# Replacements in a minibinder against a methyltransferase DNA binding domain protein

The target was the methylated-DNA-[protein]-cysteine S-methyltransferase DNA binding domain-containing protein from Actinomycetes.

Target sequence: MASNDDYAESVLSVVERIPPGRVMTYGAIAEYLGAGGPRQVGSVMSHYGGPVPWHRVVNASGRVVPGHEQEALRRLREEGTPLRGDRVNLREALWWPDESDR

Starting minibinder: EEWRERLRRDVEFALRVLESPEVELSEEEKEKFRRALEKALESVDEDQAEEIIDLAEIAKKNEKYSPRLFFQDLEEVLEEVLGQ

Modelled complex:
Amino acid sequence: MASNDDYAESVLSVVERIPPGRVMTYGAIAEYLGAGGPRQVGSVMSHYGGPVPWHRVVNASGRVVPGHEQEALRRLREEGTPLRGDRVNLREALWWPDESDR
Amino acid sequence: EEWRERLRRDVEFALRVLESPEVELSEEEKEKFRRALEKALESVDEDQAEEIIDLAEIAKKNEKYSPRLFFQDLEEVLEEVLGQ
């Protein structure tokens, strides 16, 4: 049963698994978990995302988290993440966890 | 102007997917998407078009990127690029 704390842990667990050079969208994380939506995932990241690779979570436009753009883009560039200007190139970078891990 | 043709083709793709039985949207929601996609063809610039094209191209190639997720993400992009 997913409480707020259980949901947050599920979100952070997925984010920790995103490899360098790859990203997920907020919506893709919610879809993988089968619960919540992009806004709920964003809320978790805002409150609890500090210790995970938060720079690897982007919105549907490939835009990094607002307020931390310079740091997020710096980390993404260091990791070799495909970018188109200041947006992640989702066609090349979108990552999906193995379905067997559900 | 090659990006306009790519956008047209990918909007046509999105319209075909919208009619898929996997898409659990009401007729009102589908009509909202049809209007938004048509408006995008007429009003977006190249950078905005690339945001739509990116999602459509993922949906064409990646079965894990379901029609449900595609329209969830597409709604977000359409709201951003059309100011809705």

All structures and binding outcomes here were predictions, with no experimental measurements behind them.

## L to M at position 55

Binder L55, in helix 3, only grazed target A60 and L90. The M55 variant's affinity was estimated to be far lower than that of the incumbent, the starting design. No reliable bound arrangement emerged. Such faint contacts did not explain the loss, though leucine may have supported the binder's own fold.

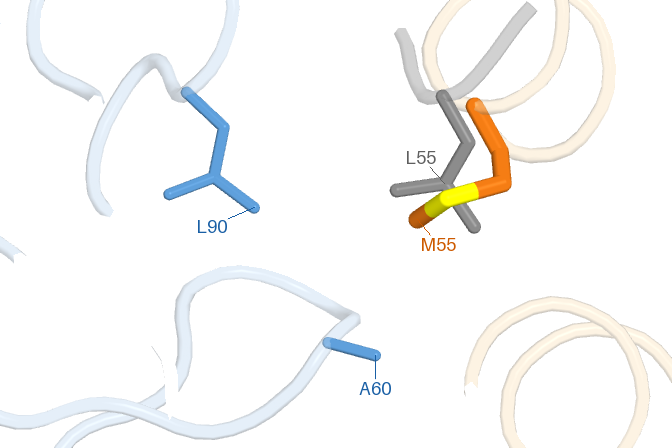
L to M at position 55, with the old side chain gray, the new one orange, and target A60 and L90 blue. Here and below, any dashes link polar atoms that lie close in one sampled model; the discussion ignores those that don't recur across predictions.

## D to T at position 54

Binder D54, in helix 3, formed salt bridges with target R84 and R91 and lay against R91. Taken on its own, the replacement appeared to disfavor predicted binding. T54 touched target L90 and R91 without either bridge. Elsewhere, binder V77 reached target S61, but binder E51 lost its hydrogen bond there and binder L69 left target E31. The added packing probably could not repay the lost charge pairing.

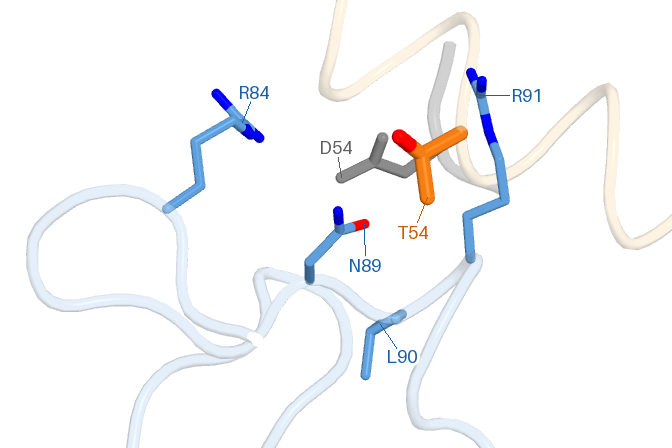
D to T at position 54, beside target R84, N89, L90 and R91.

## I to F at position 58

Binder I58, in helix 3, nestled against target L90, R91 and L94. Modelled binding after the replacement was far worse than the incumbent's. The variant could not be placed confidently, suggesting that this largely nonpolar patch lacked room for a rigid ring.

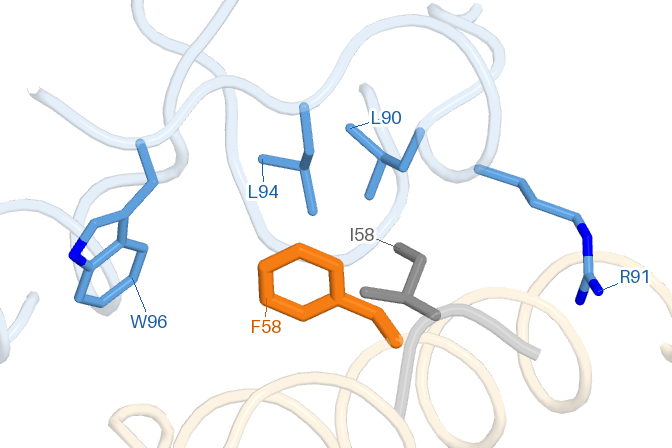
I to F at position 58, among target L90, R91, L94 and W96.

## E to W at position 50

Binder E50, in helix 3, brushed target R84 and R91. In terms of predicted binding, tryptophan was a step backward from the incumbent. W50 rested on target R84, but that contact was perhaps worth less than a negative charge near the arginines.

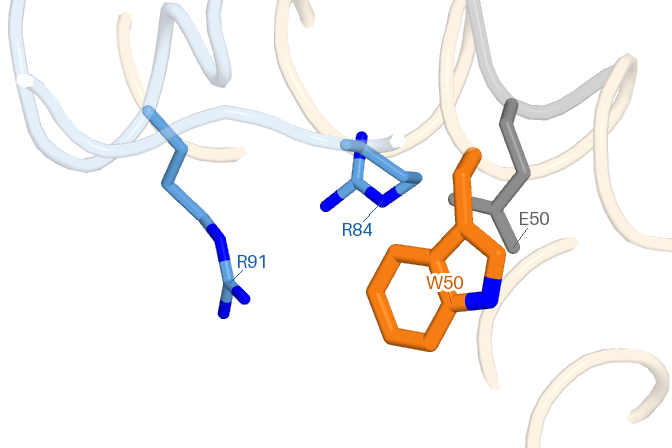
E to W at position 50, near target R84 and R91.

## D to L at position 54, D to T at position 73, E to K at position 80

Binder D54 paired with target R84 and R91. In helix 4, binder D73 touched target A60, while binder E80 hydrogen-bonded to target S61 and bridged to R63. On evaluation, this variant was predicted to bind far more weakly than the incumbent. It gave no dependable complex. Removing three acids and putting lysine near an arginine plausibly spoiled the charge match, though this variant could not apportion blame.

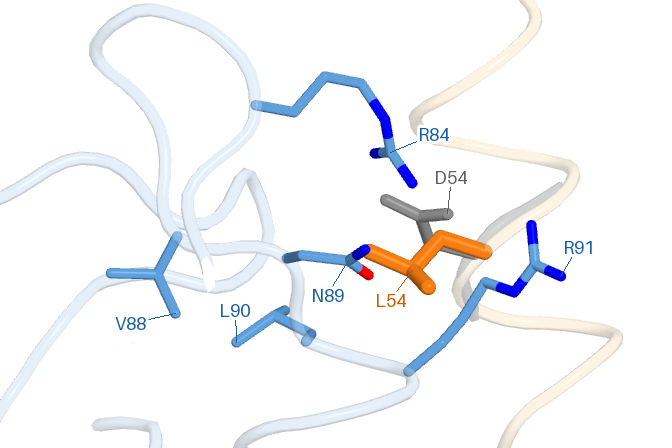
D to L at position 54, overlaid on the earlier design's pose, with target R84, L90 and R91.

## I to T at position 58

The incumbent's I58 contacted target L90, R91 and L94. The threonine variant's affinity was estimated to be far lower. T58 kept only target L90, and binder D54 stopped packing against target R91. With phenylalanine also disfavored, the site seemed to need both isoleucine's size and its nonpolar character.

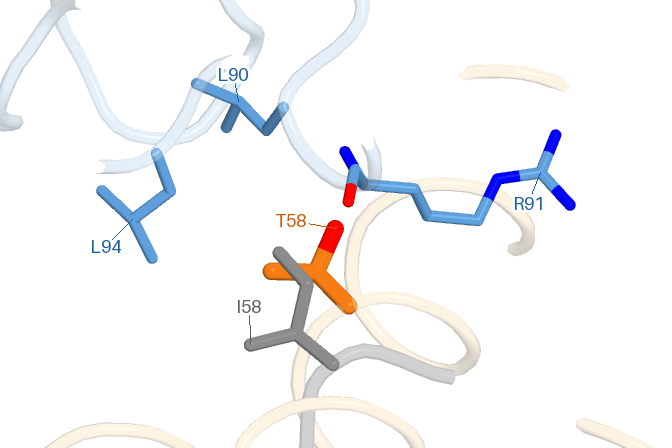
I to T at position 58, facing target L90, R91 and L94.

## D to T at position 73

Binder D73 leaned on target A60. Taken on its own, threonine appeared to strongly disfavor computed binding. No trustworthy placement was found, so this replacement alone could have sunk the earlier triple variant. Lost charge or a branched side chain ill suited to a helix may have contributed.

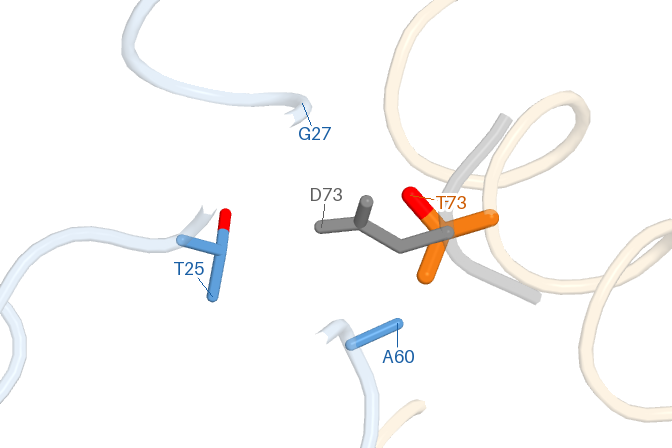
D to T at position 73, near target T25, G27 and A60.

## D to N at position 73

This replacement turned binder D73, next to target A60, into a similarly sized amide. Predicted binding afterward was far worse than the incumbent's. The bound arrangement was again uncertain. Since the shape scarcely changed, the negative charge probably mattered.

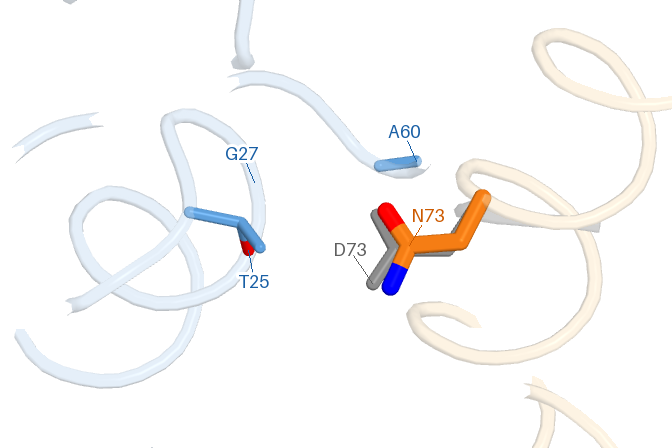
D to N at position 73, with target T25, G27 and A60.

## D to E at position 73

Binder D73, against target A60, was lengthened by one methylene with its charge intact. In terms of predicted binding, this was an improvement over the incumbent. E73 retained target A60 and also packed against and hydrogen-bonded to target T25, apparently thanks to its longer reach. This variant became the incumbent.

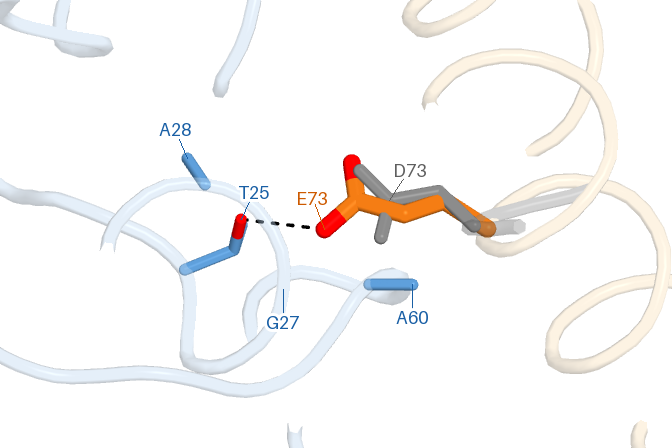
D to E at position 73, beside target T25, G27, A28 and A60.

## N to V at position 62, V to F at position 77, E to Y at position 80

Binder loop residue N62 skimmed target W96. In helix 4, binder V77 touched target A60, and binder E80 engaged target S61 and R63. Once evaluated, the variant was expected to bind far more weakly than the incumbent. No convincing complex formed. Aromatic crowding or the missing salt bridge could have been responsible, but no replacement was isolated.

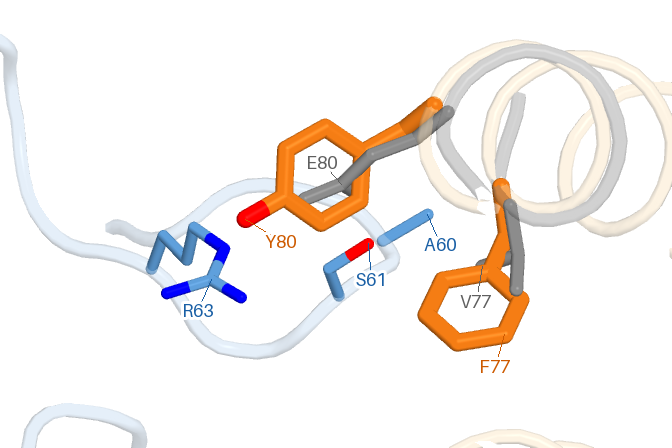
E to Y at position 80 and V to F at position 77, overlaid on the earlier design's pose, with target A60, S61 and R63.

## D to S at position 45, E to L at position 51, K to R at position 64

In the binder's loops, D45 had no lasting target contact and K64 lay on target W96. The incumbent's E51, in helix 3, hydrogen-bonded to target S61, bridged to R63 and R87, and packed against R87. The variant's affinity was estimated to be higher than the incumbent's, and all three replacements were carried forward.

S45 remained unengaged, L51 packed against target S61 and R87, and R64 stayed on target W96. Leucine may have been cheaper to bury than glutamate, or arginine's flat tip may have suited the indole ring, but the contributions could not be separated.

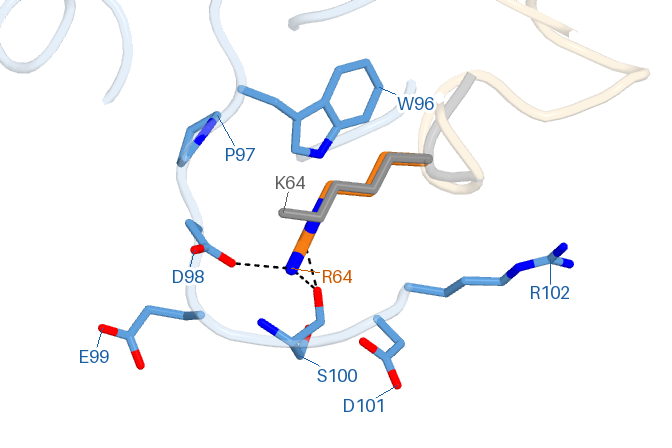
K to R at position 64, alongside target W96 through R102.

## D to E at position 47

Binder D47, in helix 3, made no persistent target contact. Taken on its own, the replacement appeared binding-neutral in the prediction and was not kept. E47 was equally unengaged, which probably explained the indifference.

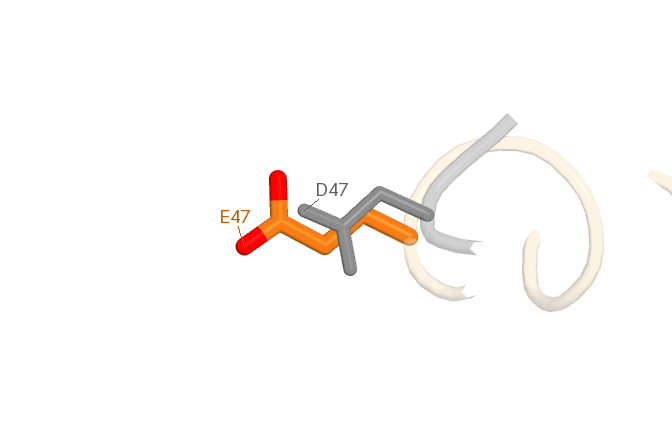
D to E at position 47, with no target residue near enough to draw.

## R to Y at position 64

Binder R64 rested on target W96. Modelled binding after the replacement was on par with that of the incumbent, which stayed. Y64 kept that contact, while binder L69 lost its own with W96. Either flat group seemed adequate against tryptophan.

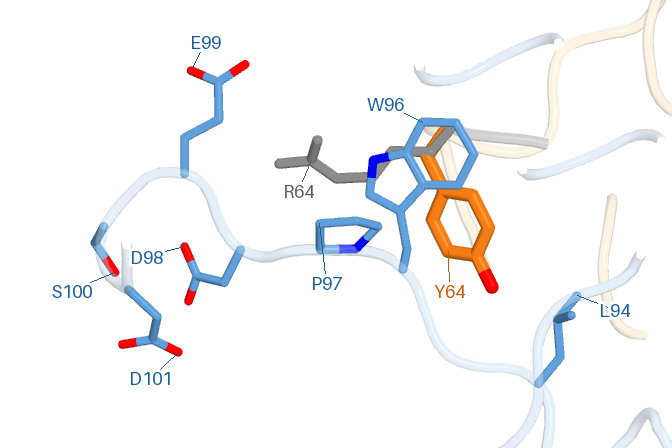
R to Y at position 64, near target L94, W96, P97 and D98.

## E to Q at position 57

Binder E57, in helix 3, lay along target R91. For predicted binding, glutamine was neither a gain nor a loss, and the incumbent stood. Q57 kept the contact, suggesting that it depended little on charge.

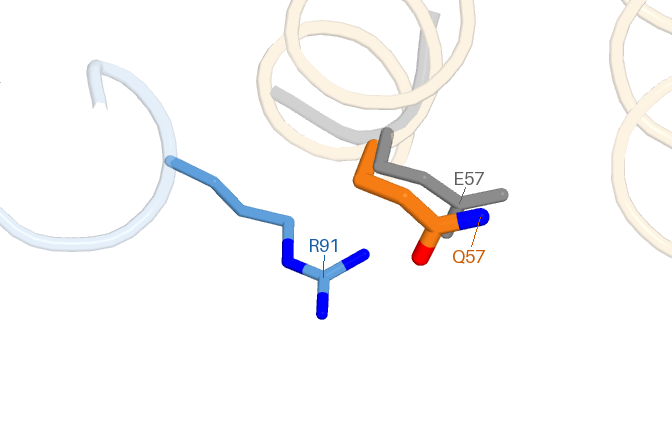
E to Q at position 57, beside target R91.

## E to Y at position 57

Tyrosine was evaluated in place of binder E57, still against target R91. This binder was predicted to bind about as strongly as the incumbent and was not adopted. Y57 also touched R91, binder R64 reached target D98, and binder R6 no longer sat near the like charge of target R91. These shifts apparently added up to little.

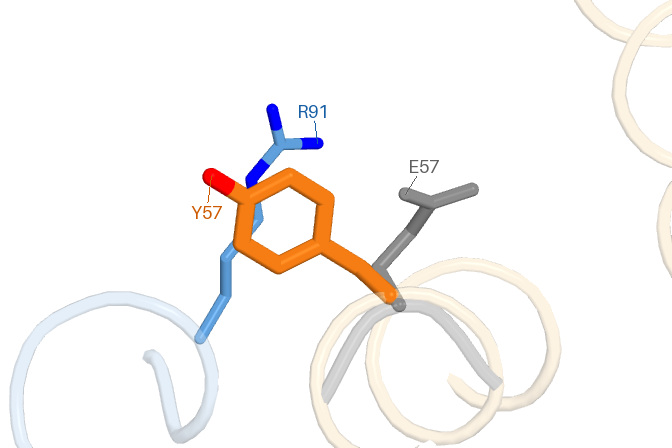
E to Y at position 57, next to target R91.

## R to Y at position 68

Binder R68, in helix 4, had bridged to target E31 at the start but only grazed it in the incumbent. The tyrosine variant's affinity was estimated to be close to the incumbent's, and R68 stayed. Y68 made similarly faint contact, so there was probably little to lose.

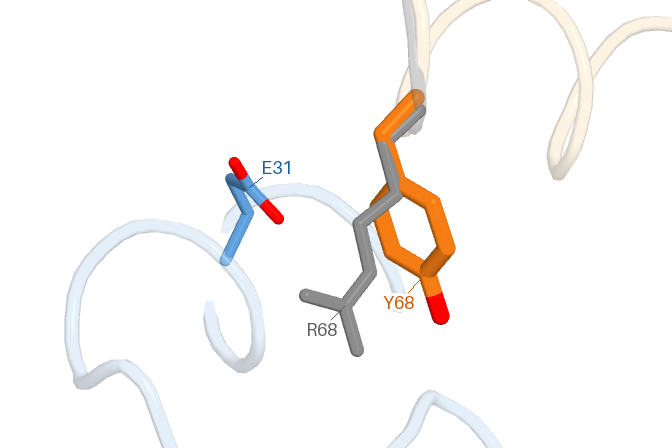
R to Y at position 68, near target E31.

## E to S at position 73

Binder E73 hydrogen-bonded to target T25 and packed against T25 and A60. Taken on its own, serine appeared to disfavor predicted binding, and E73 was retained. S73 merely brushed target A60, consistent with a need for reach and charge. The contacts did not explain why this setback was milder than those with threonine or asparagine, which were tried in an earlier incumbent.

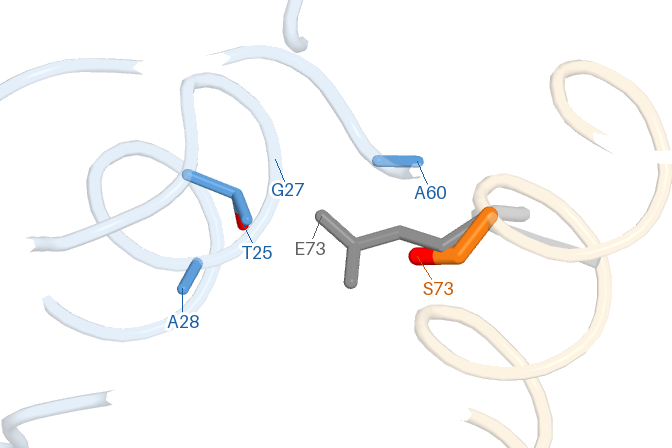
E to S at position 73, with target T25, G27, A28 and A60.

## K to R at position 61, S to T at position 66, F to M at position 71

Binder K61 in helix 3 and F71 in helix 4 lacked stable target contacts, while loop residue S66 hydrogen-bonded to target E31. Computed binding after the replacements was on par with that of the incumbent, which remained. R61 just reached target R91, M71 stayed unengaged, and T66 preserved the hydrogen bond, presumably through its hydroxyl.

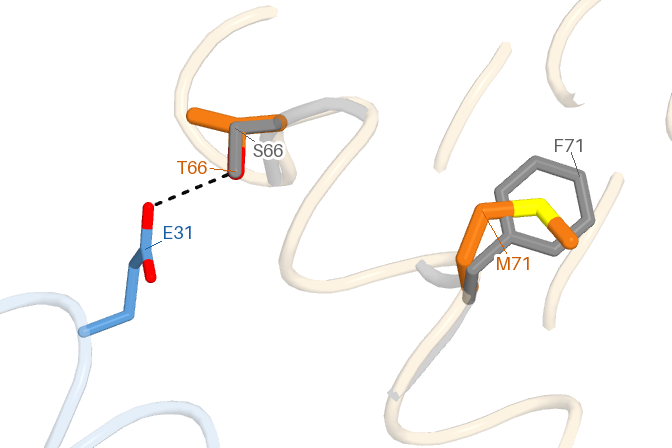
S to T at position 66 and F to M at position 71, with target E31.

## The final design and what the predictions favored

The best design carried D to S at position 45, E to L at position 51, K to R at position 64 and D to E at position 73. Its predicted binding was far better than the starting design's, and its interface was modelled confidently.

Final sequence: EEWRERLRRDVEFALRVLESPEVELSEEEKEKFRRALEKALESVSEDQAELIIDLAEIAKKNERYSPRLFFQELEEVLEEVLGQ

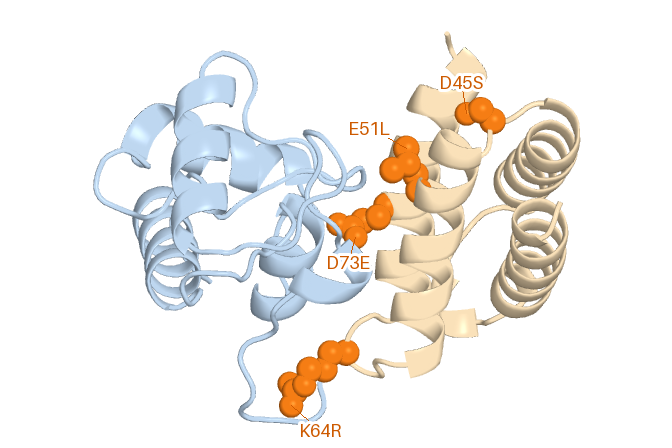
The final complex, with the target pale blue, the binder pale orange, and side chains differing from the start as orange spheres.

The predictions favored a snug aliphatic contact supported by acids: binder I58 against target L90, R91 and L94, binder D54 paired with target R84 and R91, and binder E50 bridging to R91. Binder position 73 did best with a long acid reaching target T25. Binder V77 by target A60 and S61, and binder E80 bridging to target R63 and R87, looked worth keeping, though they were changed only in groups. Binder L51 and R64 were likewise favored only together with S45.

Binder positions 47, 57, 64 and 68 tolerated the alternatives tried, and either small hydroxyl side chain at 66 served target E31. The predictions argued against an aromatic or small polar residue at binder position 58, methionine at 55, and removing the acids at 50, 54 or 73.